The target is a LAGLIDADG domain-containing protein of the homing endonuclease family. The site is a stretch of β-sheet with its adjoining loops and a helical flank, and the binder is a 93-residue miniprotein.

Target sequence: MDDFKLGFLLGLLVGEGHFGGDGRQPQITLRMHARHRRLFEWLTQNVPGSRLYGPYTHGGRNYYQWMLRGESLRKILPLLDALPIAEISPVTYARYEKMKADYGLSSERKTKKPENISKETPKTHSAPPAEDDNPAPNRPNLR

Starting binder sequence: GLSKKEKKKMRRKIAKAYDKFEKLVKKLAKESGGKMTEKLVEEIIVNFSSLLSDFDDDDPPESIEEFEVDLPVPDAAEQLKNERIKLMEELKQ

Predicted starting complex, target first:
Amino acid sequence: MDDFKLGFLLGLLVGEGHFGGDGRQPQITLRMHARHRRLFEWLTQNVPGSRLYGPYTHGGRNYYQWMLRGESLRKILPLLDALPIAEISPVTYARYEKMKADYGLSSERKTKKPENISKETPKTHSAPPAEDDNPAPNRPNLR
Amino acid sequence: GLSKKEKKKMRRKIAKAYDKFEKLVKKLAKESGGKMTEKLVEEIIVNFSSLLSDFDDDDPPESIEEFEVDLPVPDAAEQLKNERIKLMEELKQ
């Protein structure tokens, strides 16, 4: 996934994203009016393993829901961690990091088996995630 | 915020709410005699999953419109609406 696609996705997540989960695994979600169908088709084509749901058209609601979860979410975490999210949106960064921490996706969880004494402390817990995981969902930003 | 133990307890509560709602949807689908397709069932469950995810978010949206759809099964929409409300209220406790 190239830098343009990652930057575009981050911009959408800052504005409209939700970072949460359904208690079993983390989830990143976008919901926007169904007029944005082409945007969601593009996201589904360009963010591997993402899923598009909807449109939800009864009851006066007309929106699509895009979701990233499971292995595909785990694969994008290193890419998102390399982005300057904290500089761009401290609020989004806090929600993203909380999602990771809640579902065991934060890097450098102190449960790693020490062996030659290698890693001690990252400078911040905003460092890229690494590994363990106990899945459970979460949600992205609003809009 | 919440301690690590409290966060784990909350995730389990959310997962239980998911399981209860999924069971109700699948029960209604069986009672529908095929009128609730697998696609419709998935969309209903995924919609509730995203509601749970919004609740789990540290900065939840100010409002989320409830998922409402005309269902081909009598009273199914009302039962699902009521169950969503009940489960979300239990999570707020």

Binder helix 1 lies against the target's D22–R24 loop, helix 2 crosses the sheet near target Y53 and M67, and a long acidic loop runs past target K98 and R95 toward Y56. Every structure here, and every judgment that binding rises, falls or holds, is computed rather than measured. Each candidate is made from the parent, the best design so far.

## Candidate 1: D56V

D56, in the binder's loop, hydrogen-bonds to target Y103 and the G21 backbone, and through its own backbone to K98, but sits near the like charge of target D102. For D56V, the prediction is a far looser binder than the parent. The model cannot place it reliably. Valine branches right beside the backbone, which may not suit this loop's conformation.

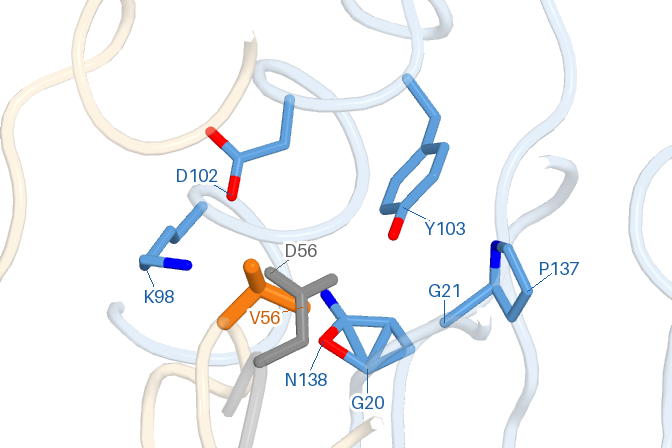
D56V overlaid on the parent's pose, with the old side chain gray, the new one orange, and target residues, including G21, K98, D102 and Y103, blue. The close-ups each come from a single predicted structure, whose polar contacts are dashed; the description keeps to bonds found in a majority of the models.

## Candidate 2: D56L

D56L replaces the same hydrogen-bonding aspartate with leucine. Relative to the parent, it seems to favor complex formation in the model, and it becomes the new parent. L56 only grazes target G21, G23 and Y103, but the binder shifts: its E43 reaches target Y53 and the G54 backbone, its P61 meets R31, and its I14 leaves G23. Valine also removes the charge near target D102, so the difference probably lies in leucine's longer reach and more distant branch.

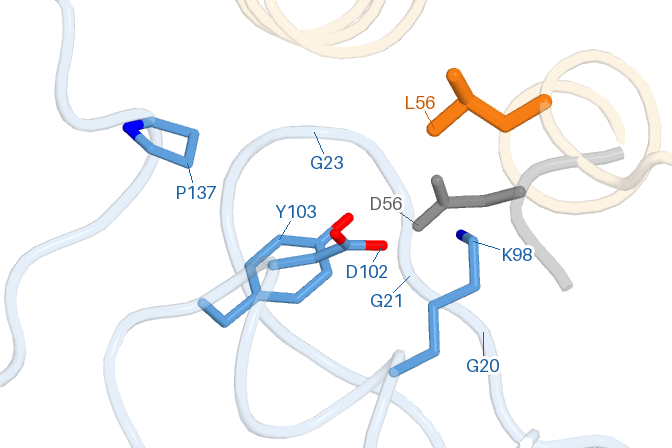
D56L among target G21, G23, K98, D102 and Y103.

## Candidate 3: K7R/D59N

K7, on helix 1, lies near the like charge of target K98, while loop residue D59 forms a salt bridge with target R95. By prediction, the K7R/D59N variant should bind far less tightly than the parent. No dependable pose emerges. Losing the bridge is a plausible cause, though this pair alone cannot apportion the blame.

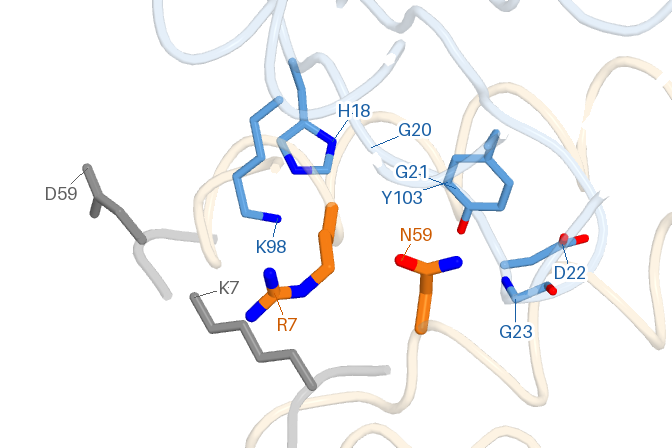
K7R/D59N overlaid on the parent's pose, with target H18, D22, K98 and Y103.

## Candidate 4: I14K

I14K puts a lysine on helix 1 where isoleucine rests against target D22. Set against the parent, the variant's computed binding is far inferior, and its placement is uncertain. A lysine beside an aspartate looks attractive, so the local contacts do not explain the result in this background.

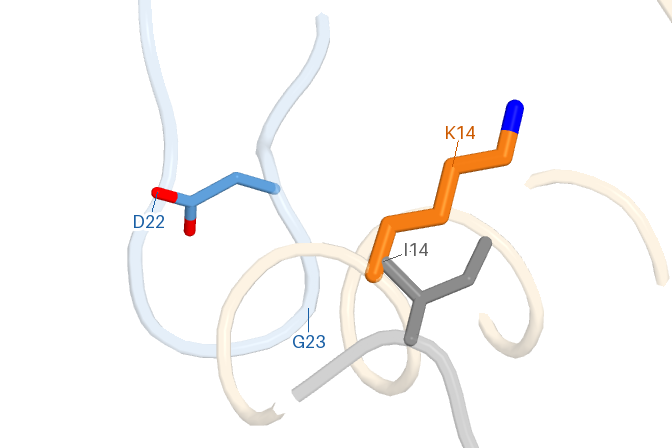
I14K overlaid on the parent's pose, beside target D22 and G23.

## Candidate 5: I14K/D59N

This pair alters both the contact with target D22 and the salt bridge to target R95. The bottom line on I14K/D59N is much poorer predicted binding. Again there is no trustworthy complex to inspect, and neutralizing binder D59 evidently does not rescue I14K.

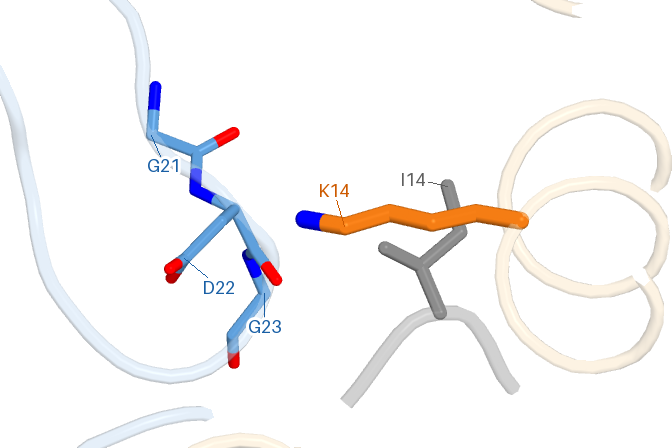
I14K from the double mutant, overlaid on the parent's pose near target G21, D22 and G23.

## Candidate 6: D59N

D59N alone turns the carboxylate facing target R95 into an amide of similar size. The computed outcome is a binder likely far looser than the parent, with no well-defined pose. Since the shape hardly changes, the charge is probably what matters. This mutation could by itself account for the loss with K7R/D59N, leaving the effect of K7R unknown.

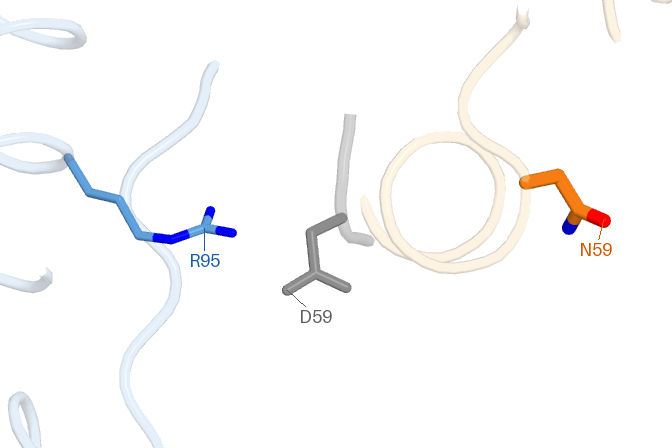
D59N overlaid on the parent's pose, beside target R95.

## Candidate 7: D54P

D54, near the end of helix 2, forms a salt bridge with target R31. Relative to the parent, D54P seems to strongly disfavor the modelled complex. The proline finds no lasting partner, and the binder moves: its S49 leaves target D22 and its S53 stops resting on G21, while its I64 picks up Y63. Proline removes both a charge and a backbone amide hydrogen, so it may disturb the helix as well as the bridge.

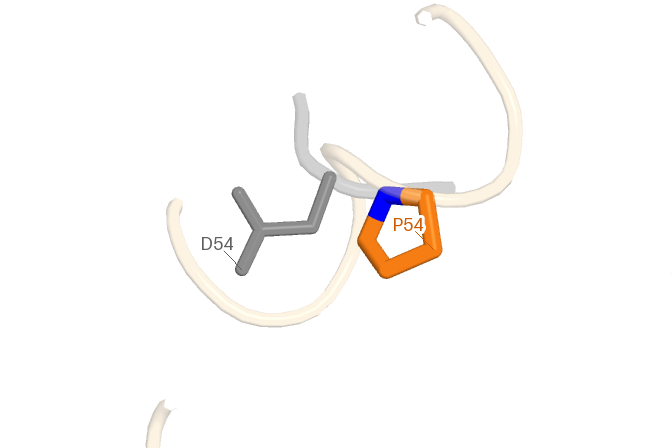
D54P with the parent overlaid on the new pose, and no target residue near enough to draw.

## Candidate 8: L52H/I64E

L52, on helix 2, just brushes target D22, and loop residue I64 lies against target R31 and Y56. The L52H/I64E variant is expected to bind far less tightly than the parent. The model finds no convincing arrangement. Both mutations make a hydrophobic side chain polar, and either might spoil packing, at the interface or within the binder.

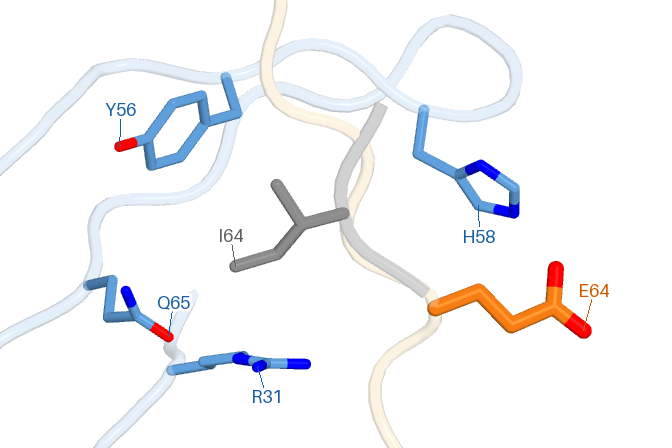
I64E from the double mutant, overlaid on the parent's pose among target R31, Y56, H58 and Q65.

## Candidate 9: I14K/D19K

Both positions are on helix 1, where I14 touches target D22 and D19 forms a salt bridge with target R24. When I14K/D19K is set against the parent, its predicted binding is far superior, and both mutations are carried forward alongside D56L.

K14 still rests on target D22, K19 has no persistent contact, and binder E22 also loses its salt bridge to target R24. These contacts do not explain the gain, though a more positive helix might better suit the surroundings of target D22. Since I14K alone fares badly, D19K makes the difference when K14 is present, but its effect alone is untested.

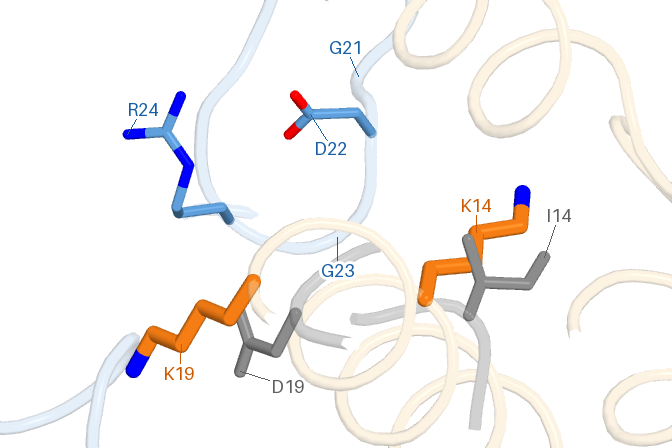
I14K/D19K beside target G21, D22, G23 and R24.

## Candidate 10: E68Y

E68 is a binder loop residue with no stable contact to the target. The verdict on E68Y is that predicted binding is essentially unaffected, and the parent stays. The tyrosine finds no partner either. Nearby, backbone-mediated hydrogen bonds appear from binder S63 to target R61 and from binder E65 to target H58 and Y63, apparently without net benefit.

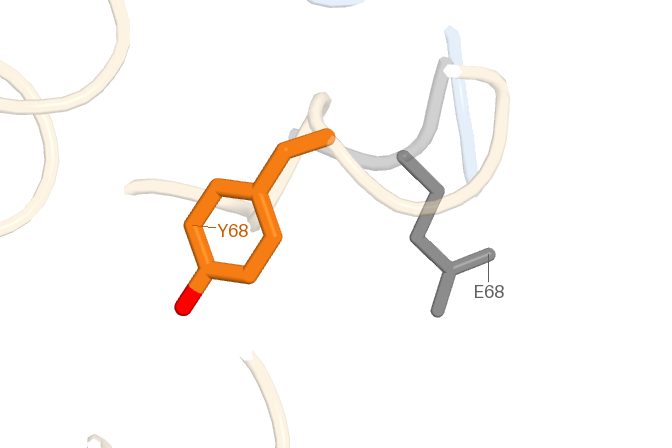
E68Y with the parent overlaid on the new pose, and no target residue within drawing range.

## Candidate 11: S49R

S49, on helix 2, hydrogen-bonds to target D22 and Q27. For S49R, the calculation points to a much looser binder than the parent, and it yields no reliable pose. Arginine could in principle pair with target D22, but it is probably too bulky for a space that serine fits.

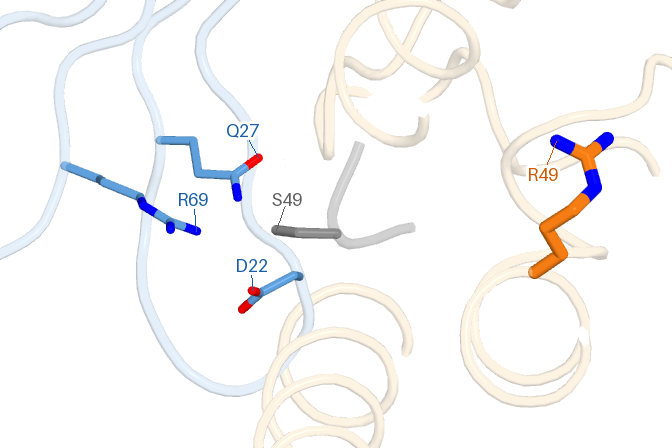
S49R overlaid on the parent's pose, with target D22, Q27 and R69.

## Candidate 12: E43F/I64V

E43, on helix 2, leans on target Y53, while binder I64 contacts target R31 and Y56. Relative to the parent, E43F/I64V is predicted to strongly disfavor complex formation. The binding geometry is unresolved. Phenylalanine may crowd the sheet, or valine may leave a gap, but the two effects cannot be separated.

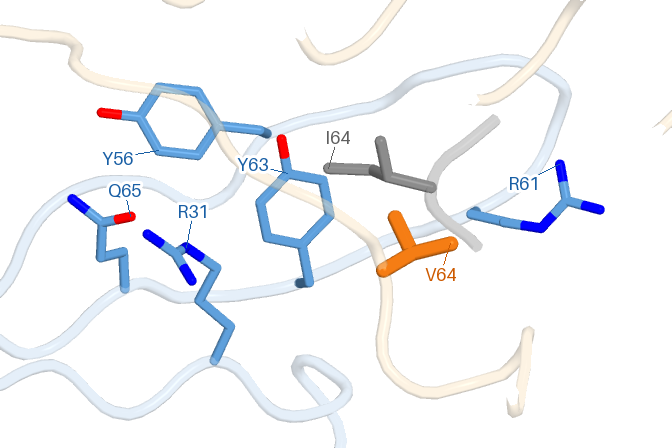
I64V from the double mutant, with target R31, Y56, R61, Y63 and Q65.

## Candidate 13: R12F

R12 sits on helix 1 and makes no sustained contact with the target. According to the model, the R12F variant should bind much less tightly than the parent. It has no clear pose, and no lost contact explains why. An aromatic ring in place of a charge may affect the helix or its long-range electrostatics.

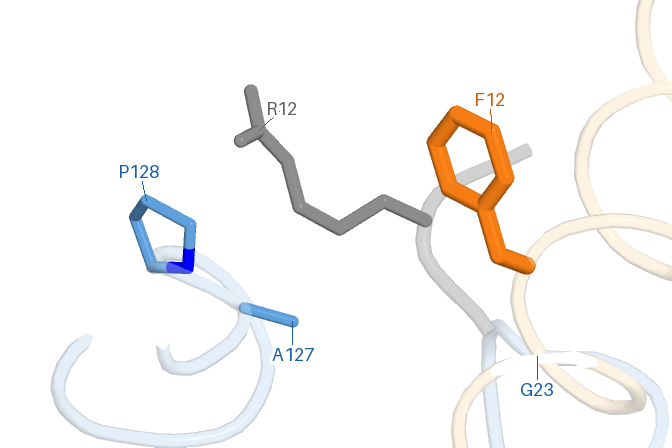
R12F overlaid on the parent's pose, with target G23, A127 and P128.

## Candidate 14: V46I

V46, on helix 2, sits on the hydrophobic patch formed by target Y53 and M67. Compared with the parent, V46I has practically indistinguishable computed binding and is not kept. Isoleucine retains both partners and also reaches target R69. The patch seems to have room for an extra methyl group without rewarding it.

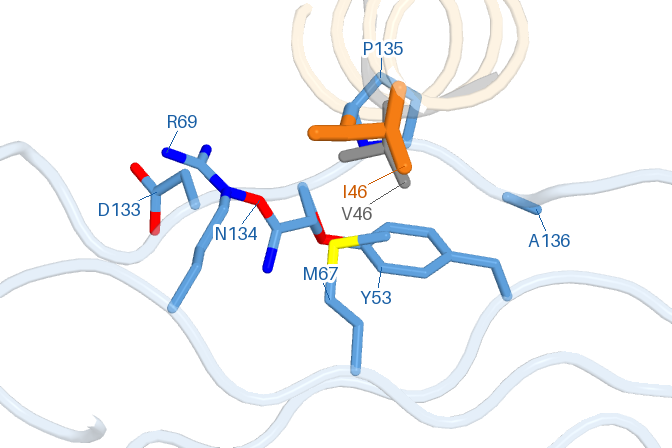
V46I with target Y53, M67, R69 and the D133–A136 stretch.

## Candidate 15: D58I

D58, in the binder's loop, makes only glancing contact with target K98. The upshot of D58I is poorer predicted binding. Isoleucine still skims that lysine, but the pose changes, with binder E43 leaving target Y53 and binder P61 leaving H18 and R31. The aspartate may help position the loop beside this basic part of the target.

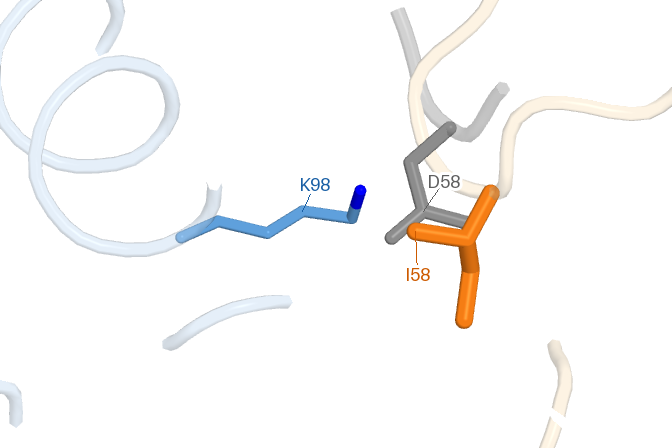
D58I beside target K98, with the parent overlaid on the new pose.

## Candidate 16: E42F

E42, on helix 2, forms a salt bridge with target R51 and both hydrogen-bonds to and lies against target Y53. With E42F, the modelled binder is likely far looser than the parent and cannot be positioned with confidence. Phenylalanine might pack against a tyrosine, but it can replace neither polar interaction, which probably explains the loss.

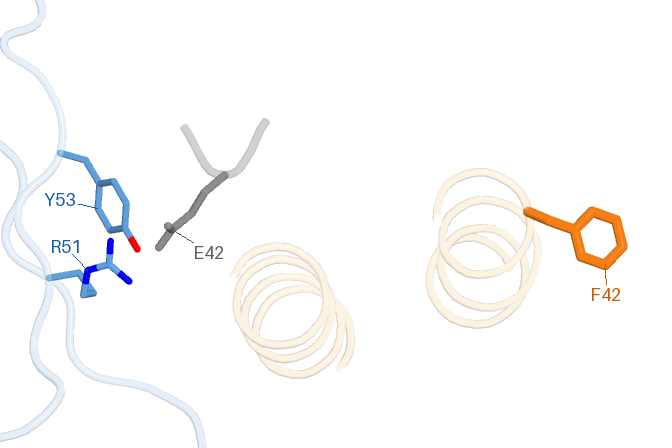
E42F overlaid on the parent's pose, beside target R51 and Y53.

## Candidate 17: R11K/D59E

R11, on helix 1, lies against target G23, D102 and Y103, holding D102 by a salt bridge and a hydrogen bond to its backbone. Binder D59 pairs with target R95. Relative to the parent, R11K/D59E seems to disfavor complex formation sharply in the prediction.

K11 keeps the hydrogen bond but loses the bridge, and E59 no longer holds target R95. Binder E42 and E43 also lose their packing against target Y53, as does binder P61 against H18. Both mutations preserve charge, so side-chain geometry probably matters at one or both positions.

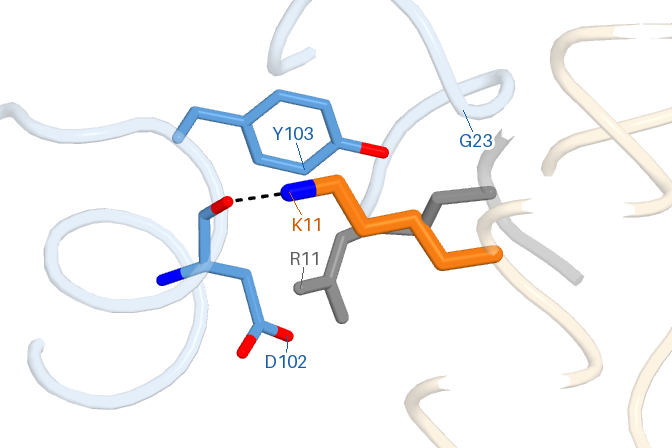
R11K from the double mutant, with target G23, D102 and Y103.

## What the target wants

The best design overall is candidate 9, which carries I14K/D19K/D56L and is predicted to bind far better than the start, with a confidently modelled interface.

Final binder sequence: GLSKKEKKKMRRKKAKAYKKFEKLVKKLAKESGGKMTEKLVEEIIVNFSSLLSDFLDDDPPESIEEFEVDLPVPDAAEQLKNERIKLMEELKQ

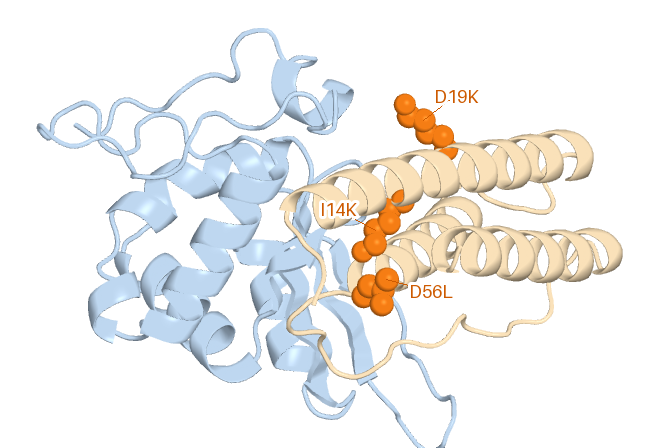
The whole final complex, with the target pale blue, the binder pale orange and the I14K/D19K/D56L side chains as orange spheres.

The predictions favor acidic binder residues facing particular target arginines: E42 at R51, D54 at R31 and D59 at R95. Target R24 is an exception, since the best design gives up its salt bridges there. On helix 1, the favored combination is lysine at both 14 and 19, with R11 retained against target D102.

Across the sheet, the models prefer a small polar residue at binder position 49 and accept valine or isoleucine at 46, over target Y53 and M67. In the binder's loop they prefer leucine at 56. Binder E43, L52 and I64 are reasonable to keep, although they are changed only in pairs.

The predictions argue against valine at 56, proline at 54, arginine at 49, asparagine at 59, lysine at 14 without K19, and hydrophobic replacements for R12, E42 or D58. Extra contacts need not improve predicted binding, and a residue that makes few or none is not necessarily free to change.